Engineer: The target is an Lrp/AsnC ligand binding domain-containing protein from Candidatus Naiadarchaeales: MISAYVLGKVEPNQEKKVVTGLKSIKGIKKAEITFGQYDFVAEVEAKDEIELKSILVDKVRLVSGIAATMTLIANNGRSA

The starting antibody Fv, with heavy (HC) and light (LC) chains each numbered sequentially, is: VH: EVKLVESGGGLVQPGGSLKLSCATSGFTFSDYDMYWVRQNSEKRLEWVAFISYSGSRKFYADIVKGRFTISRDNAKNTLYLQMSRLKSEDTAMYYCTRDNFGLYLKVYVEGSLVDWGQGTLVTVSA VL: DIQMTQTTSSLSASLGDRVTISCRASQDISGFLNWYQQKPDGTVKLLIFYASILHSGVPSRFSGSGSGTDYSLTISNLEQEDIATYFCQQNFYMQSTFGGGTKLEIL

Modelled complex:
Amino acid sequence: MISAYVLGKVEPNQEKKVVTGLKSIKGIKKAEITFGQYDFVAEVEAKDEIELKSILVDKVRLVSGIAATMTLIANNGRSA
Amino acid sequence: EVKLVESGGGLVQPGGSLKLSCATSGFTFSDYDMYWVRQNSEKRLEWVAFISYSGSRKFYADIVKGRFTISRDNAKNTLYLQMSRLKSEDTAMYYCTRDNFGLYLKVYVEGSLVDWGQGTLVTVSA
Amino acid sequence: DIQMTQTTSSLSASLGDRVTISCRASQDISGFLNWYQQKPDGTVKLLIFYASILHSGVPSRFSGSGSGTDYSLTISNLEQEDIATYFCQQNFYMQSTFGGGTKLEIL
Repeated sequence: MISAYVLGKVEPNQEKKVVTGLKSIKGIKKAEITFGQYDFVAEVEAKDEIELKSILVDKVRLVSGIAATMTLIANNGRSA
Repeated sequence: EVKLVESGGGLVQPGGSLKLSCATSGFTFSDYDMYWVRQNSEKRLEWVAFISYSGSRKFYADIVKGRFTISRDNAKNTLYLQMSRLKSEDTAMYYCTRDNFGLYLKVYVEGSLVDWGQGTLVTVSA
Repeated sequence: DIQMTQTTSSLSASLGDRVTISCRASQDISGFLNWYQQKPDGTVKLLIFYASILHSGVPSRFSGSGSGTDYSLTISNLEQEDIATYFCQQNFYMQSTFGGGTKLEIL
């Protein structure tokens, strides 16, 4: 299992729409609007790197209103 | 060792067509998003096209949309760029590049071009 | 489109010097900025991604900094192999754009 956190930026005034869309994705455990440098954070669980990539590329990036994302891989999950 | 080898460039007249290939080895090609980036005679770099690891998503720079088609054959480990209706401003060195994902990183950010080929030259001239 | 500007098109420095190359975005890109090195033979390598993270195998004399619209690449203790052109790139949007490049010559 891999745990990861997606930090993202959204187009203006799209925060709620984006978080709602993220919450509908299988593998997203939580998604919240944030203040500061990023507009949202989402917690992701995947069985391996292949599934993680599928969630990020094929699902998260398709959510309308997302500009850019950065994904942090949880240190205590898996190491190379 | 990761290798990206572009081919198919050449001299072509305006309005012509070319198909570029990028043969890849040293990594699991079907796991990685891929890009074409070009560099013109003024040394400016321009992103041209994107294709996701599965081929399900394709994205183009506005200046090539409708004229260029990116594709991939994951069974042959090869990336392609079909170019049509070529113009003089398409003259450039075309690079095949690999996205930064699936490595031993603690941080992943899409669109970081970790590996570049040597390029293939396309010259569009009357 | 987000325009990336490197106002210095070329610079010269001596071996052992510290140089800083600037890159400015036309809007806030929130650290989604990469730096590339293109050697005279045309070879391109990723140096830094996400403004400040060194790519694997890149010497620690390279560093990146910045936020918002203003970013910098710093090269400490210049070596002969650092003769190259340096490009910034924003990856804030899928339609990625590059700066015009800064050519570094060592005298």

Analyst: All structures and binding effects here are computed, not measured.

Engineer: HC Tyr53 lies against target Lys53, Val57 and Asp58, hydrogen-bonding to Asp58. What does HC Tyr53 to Arg do?

Analyst: It gives a predicted loss. Arginine forms a salt bridge with target Asp58 and touches Lys53 and Ser54, but leaves Val57. The charge pair apparently cannot replace a ring resting on this helix.

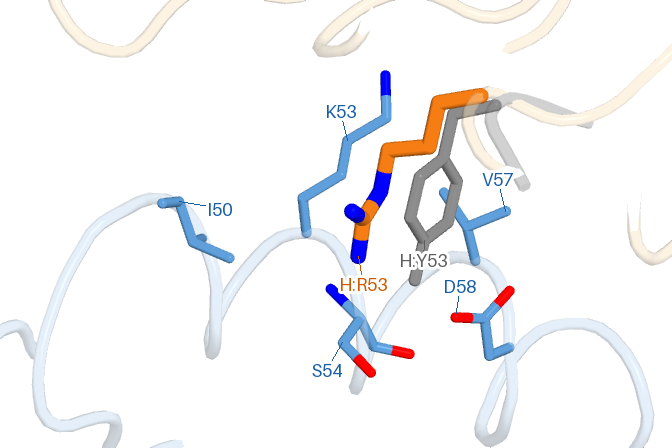
HC Tyr53 to Arg near target Lys53, Val57 and Asp58, with the old side chain gray, the new orange and target residues blue. Dashes in these pictures mark polar contacts in a single prediction; some don't hold up in repeat predictions, and the text doesn't count them.

Engineer: What about LC Phe32 to Leu? The ring contacts target Tyr38, Ala68, Thr69 and Met70.

Analyst: That is computed to be strongly unfavorable. No reliable pose emerges; leucine may be too small to cover this surface.

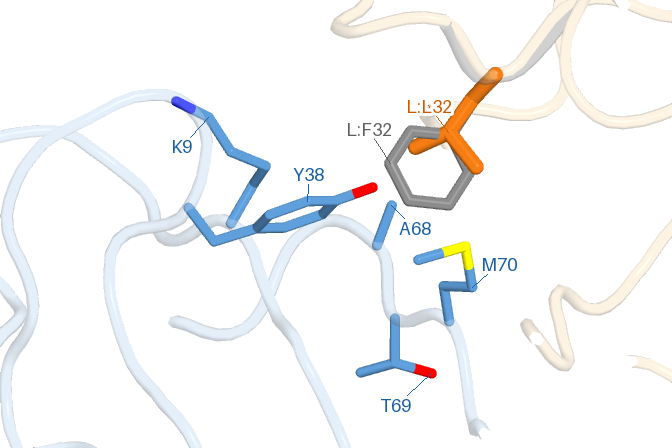
LC Phe32 to Leu, overlaid on the earlier pose, near target Tyr38, Ala68, Thr69 and Met70.

Engineer: Next come HC Phe50 to Tyr, which starts without a stable target contact, and HC Val107 to Glu, against target Met70 and Leu72.

Analyst: This is a better predicted binder and becomes the working design. Glutamate keeps valine's partners, tyrosine grazes target Val57, and LC Phe32 loses target Tyr38. These contacts explain little, and neither swap alone earns the credit.

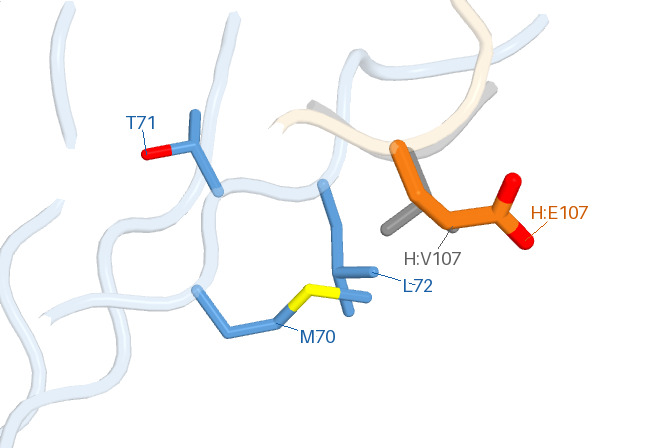
HC Val107 to Glu beside target Met70, Thr71 and Leu72.

Engineer: And HC Phe101 to Met with LC Tyr50 to Phe? The former touches target Lys53 and Leu56; the latter touches Met70 and hydrogen-bonds to Gln37 and Tyr38.

Analyst: The pair is predicted to be deleterious. Methionine keeps only target Lys53, while phenylalanine, lacking the hydroxyl, keeps only Met70. Either the lost packing or the lost hydrogen bonds could be responsible.

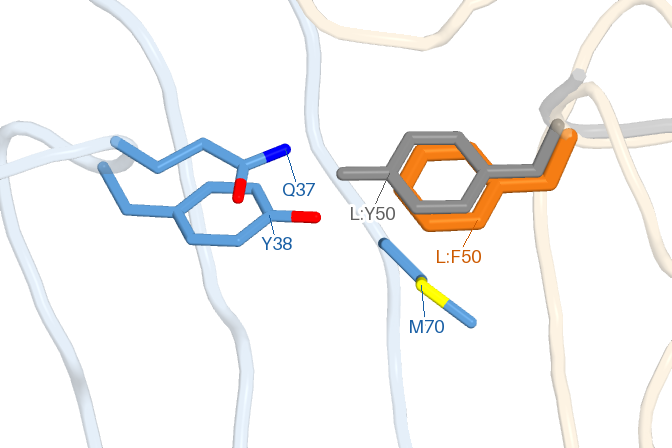
LC Tyr50 to Phe near target Gln37, Tyr38 and Met70.

Engineer: In the working design, LC Phe32 rests on target Ala68 and Thr69. How does LC Phe32 to Leu fare here?

Analyst: It brings a large predicted loss, again without a dependable pose. This strand seems to favor a broad, flat ring.

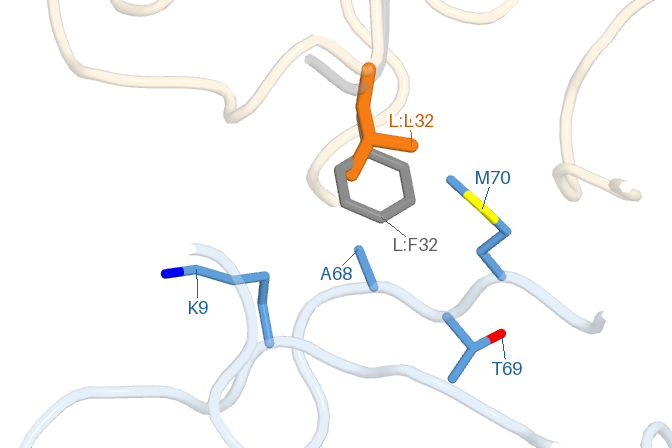
LC Phe32 to Leu beside target Ala68, Thr69 and Met70.

Engineer: What about HC Tyr53 to Lys, replacing the ring on target Lys53, Val57 and Asp58?

Analyst: That makes a much poorer predicted binder. Lysine only hydrogen-bonds to target Ser54. Its slender, flexible chain probably cannot supply the ring's packing.

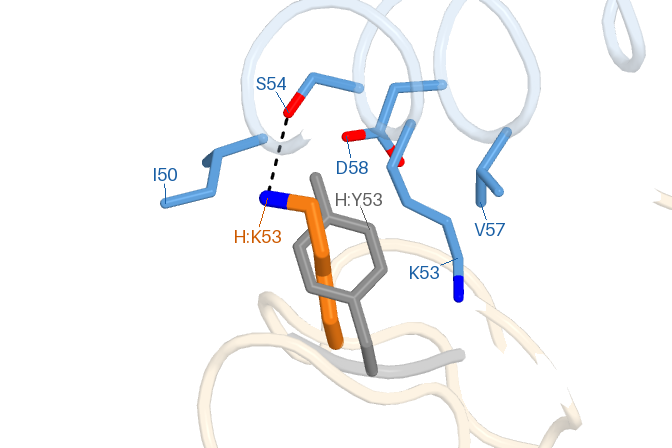
HC Tyr53 to Lys near target Lys53, Ser54, Val57 and Asp58.

Engineer: Another design pairs HC Ser52 to Thr with LC Ser30 to Gly. The HC serine grazes target Val57; the LC serine contacts target Lys9.

Analyst: Together they are computed to be very unfavorable. Threonine settles against target Val57, but HC Arg57 loses its hydrogen bond to that residue's backbone. Glycine leaves target Lys9 and only brushes Gln37. Either loss might matter.

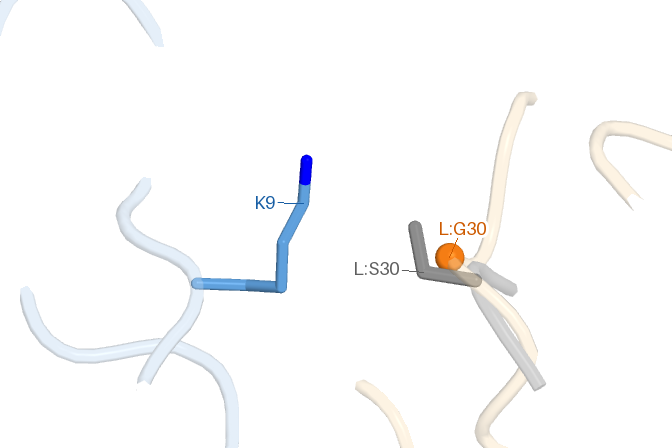
LC Ser30 to Gly beside target Lys9.

Engineer: How about HC Phe101 to Glu, at target Lys53 and Leu56, with HC Leu103 to Tyr, at target Glu49?

Analyst: The predicted loss is large, and the model cannot place the complex with confidence. A charge beside hydrophobic target Leu56 may be costly, though the bulkier tyrosine could contribute.

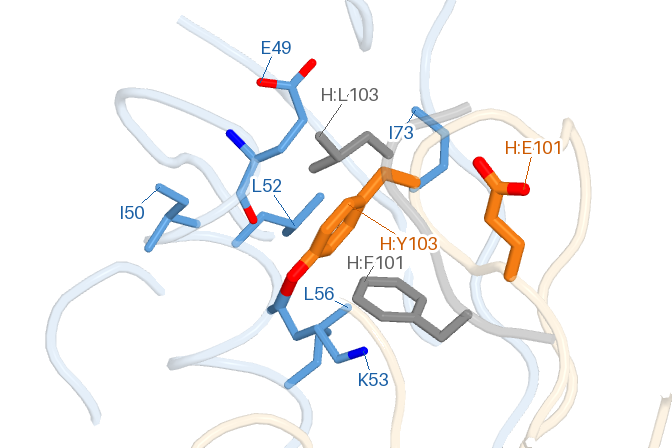
HC Phe101 to Glu and Leu103 to Tyr near target Glu49, Lys53 and Leu56.

Engineer: Take HC Asp33 to Glu and HC Glu107 to Asn. The aspartate skims target Lys53 and Val57; the glutamate lies on Met70 and Leu72.

Analyst: The combination is predicted to be deleterious. HC Glu33 packs against target Val57, while asparagine retains Met70 but loses Leu72. Its shorter reach may matter, but the swaps cannot be separated.

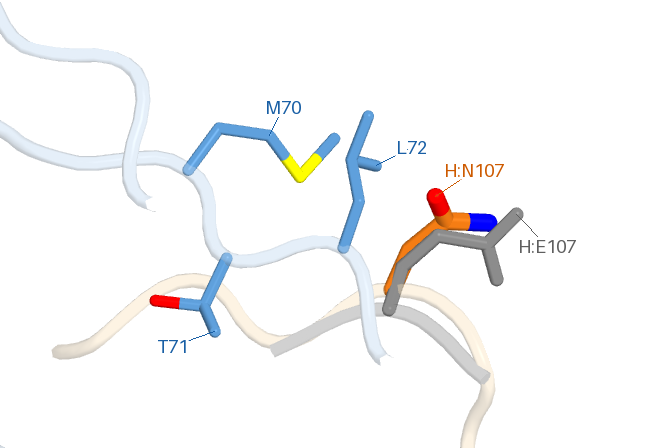
HC Glu107 to Asn beside target Met70, Thr71 and Leu72.

Engineer: What happens with HC Tyr104 to Gly? This CDR-H3 tyrosine has no persistent target contact.

Analyst: There is a predicted gain, and the working design takes the swap. Glycine makes no lasting contact either, so contacts offer no explanation. Its backbone freedom might help the loop settle.

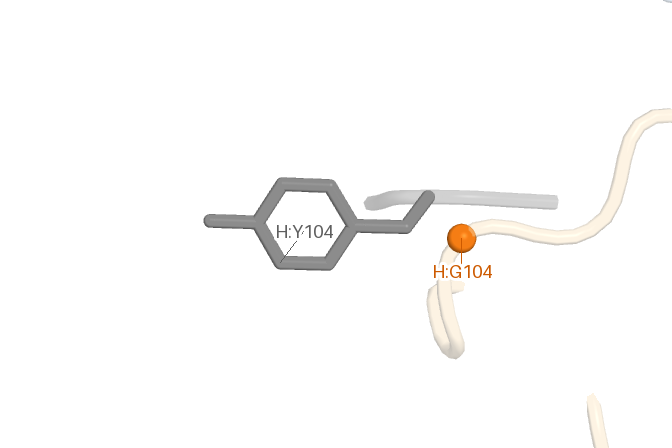
HC Tyr104 to Gly, with no target residue close enough to draw.

Engineer: HC Tyr50 now hydrogen-bonds to target Arg61. What about HC Tyr50 to Phe?

Analyst: It is predicted to be neutral, so tyrosine stays. Phenylalanine packs against target Arg61 instead, suggesting the hydroxyl is dispensable. That hints that HC Glu107 drove the earlier paired gain, although the background has since changed.

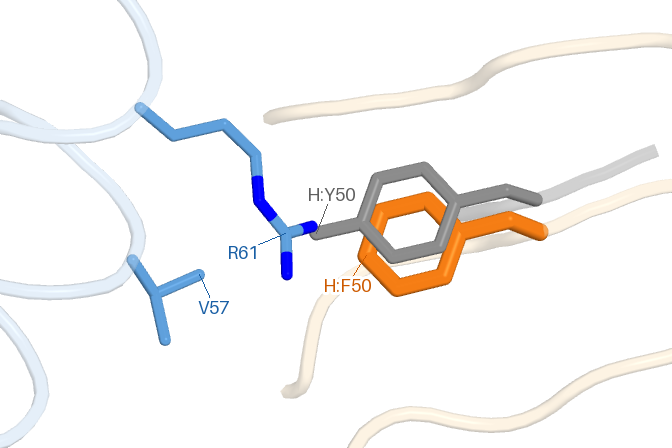
HC Tyr50 to Phe near target Val57 and Arg61.

Engineer: Consider HC Tyr53 to Glu with HC Phe101 to Glu. Both rings touch target Lys53; Tyr53 also meets Val57 and Asp58, and Phe101 meets Leu56.

Analyst: That is a far poorer predicted binder, with no trustworthy pose. Removing both rings probably strips the helix of hydrophobic cover, and HC Glu53 may repel target Asp58.

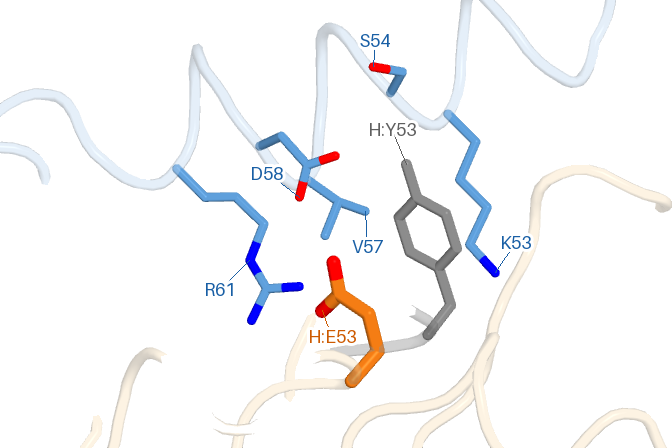
HC Tyr53 to Glu near target Lys53, Val57 and Asp58.

Engineer: And HC Arg57 to Leu? Arginine hydrogen-bonds to target Val57's backbone and touches Leu62 and the like-charged Arg61.

Analyst: The swap is computed to be unfavorable. Leucine keeps the packing on target Arg61 and Leu62 but cannot make the hydrogen bond, which seems to outweigh relief from charge repulsion.

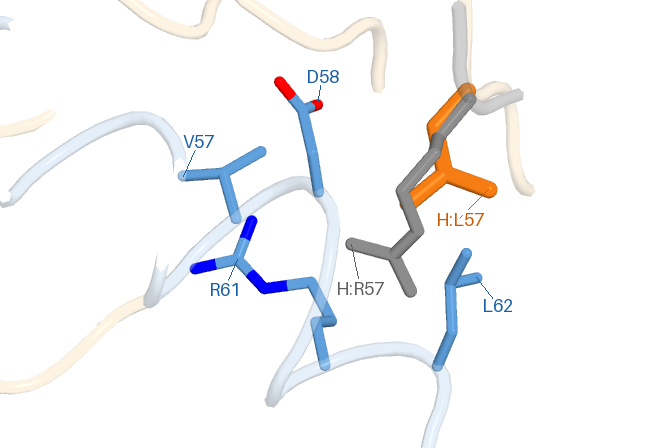
HC Arg57 to Leu near target Val57, Arg61 and Leu62.

Engineer: What about HC Arg57 to Gln, from those same contacts, plus HC Asp31 to Trp, whose backbone hydrogen-bonds to target Lys53?

Analyst: This pair is predicted to be beneficial and joins the working design. Glutamine keeps the bond to target Val57 and the Leu62 contact, without a positive charge beside Arg61. Tryptophan preserves the backbone bond and adds packing on target Ile50. Elsewhere, HC Asp33 gains a salt bridge with target Lys53 and HC Leu103 contacts target Glu49, while HC Ser56 loses its bond to target Asp58. Both swaps plausibly help, but neither is isolated.

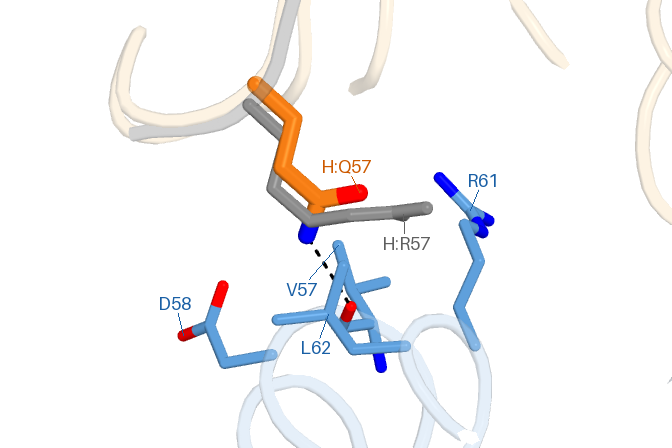
HC Arg57 to Gln near target Val57, Arg61 and Leu62.

Engineer: Now take HC Ser54 to Ile, at the edge of target Asp58, and HC Glu107 to Gly, on target Met70.

Analyst: A large predicted loss follows. Isoleucine still only skims target Asp58, and glycine leaves Met70, just brushing Thr71. HC Tyr53 also loses its packing on target Asp58. Lost packing likely outweighs the regained contacts of HC Ser56 with target Asp58 and LC Phe32 with target Tyr38.

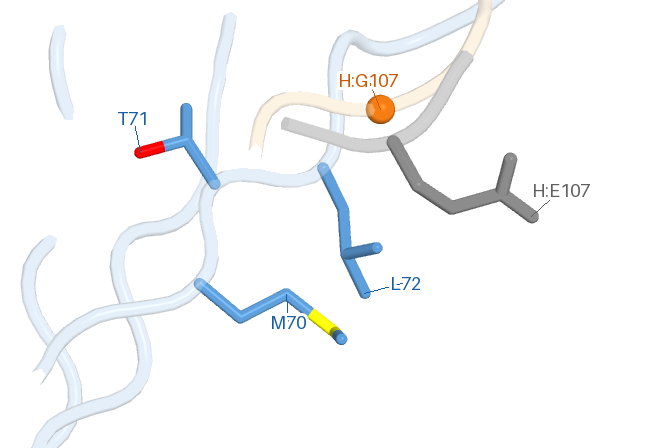
HC Glu107 to Gly beside target Met70, Thr71 and Leu72.

Engineer: How about HC Tyr53 to Asn, on target Lys53, Val57 and Asp58, with LC Tyr93 to His? That LC tyrosine touches target Ala67 and Glu11, hydrogen-bonding to the latter.

Analyst: The result is a poorer predicted binder. Asparagine keeps only target Lys53, histidine hardly reaches Glu11, and HC Glu110 loses packing on target Arg61. HC Ser56 and Gln57 gain hydrogen bonds to target Asp58, apparently too little to offset the smaller side chains.

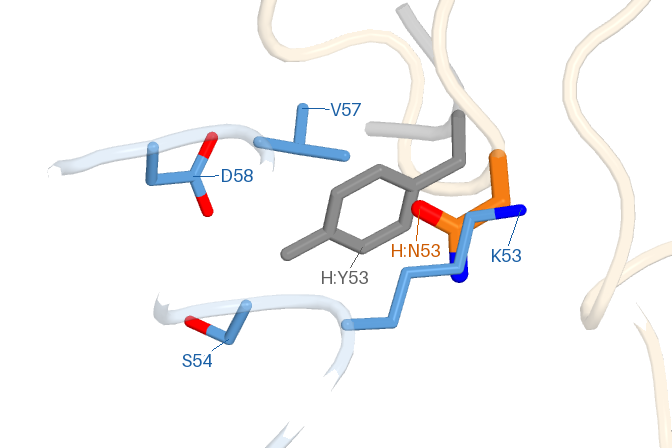
HC Tyr53 to Asn near target Lys53, Val57 and Asp58.

Engineer: Which design is best overall?

Analyst: The one carrying HC Trp31, Tyr50, Gln57, Gly104 and Glu107. It is a far better predicted binder than the start, with a confidently modelled interface: VH: EVKLVESGGGLVQPGGSLKLSCATSGFTFSWYDMYWVRQNSEKRLEWVAYISYSGSQKFYADIVKGRFTISRDNAKNTLYLQMSRLKSEDTAMYYCTRDNFGLGLKEYVEGSLVDWGQGTLVTVSA VL: DIQMTQTTSSLSASLGDRVTISCRASQDISGFLNWYQQKPDGTVKLLIFYASILHSGVPSRFSGSGSGTDYSLTISNLEQEDIATYFCQQNFYMQSTFGGGTKLEIL

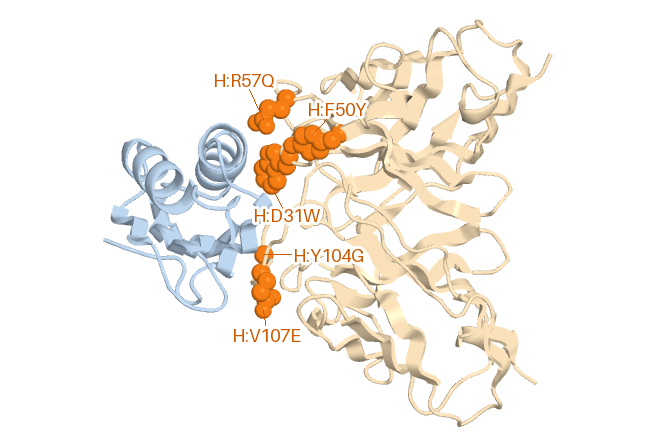
The final complex, target pale blue and binder pale orange, with side chains that differ from the start as orange spheres.

Engineer: What does this target want from a binder?

Analyst: Along the target's Ile50 to Leu62 stretch, the predictions favor aromatic cover from HC Tyr53 and, on evidence from paired swaps, Phe101 and Trp31. HC position 57 appears to suit a neutral hydrogen-bond donor, while HC position 50 accepts tyrosine or phenylalanine. HC Asp33 and Glu110 pair with target Arg61, and Asp33 also with Lys53.

Along the target's strand, HC Lys106 and Tyr108 make backbone hydrogen bonds to Ile73 and Thr71, while HC Glu107 and Val109 cover Met70. Glycine is favored at nearby HC position 104. LC Phe32 sits on target Ala68 and Thr69, and LC Tyr50 and Tyr93 hydrogen-bond to the target's loops.

The predictions argue against putting a charge at HC position 53, shrinking LC Phe32, or giving up the hydrogen bond from HC position 57. More tentatively, they disfavor glutamate at HC position 101 and glycine at HC position 107 or LC position 30.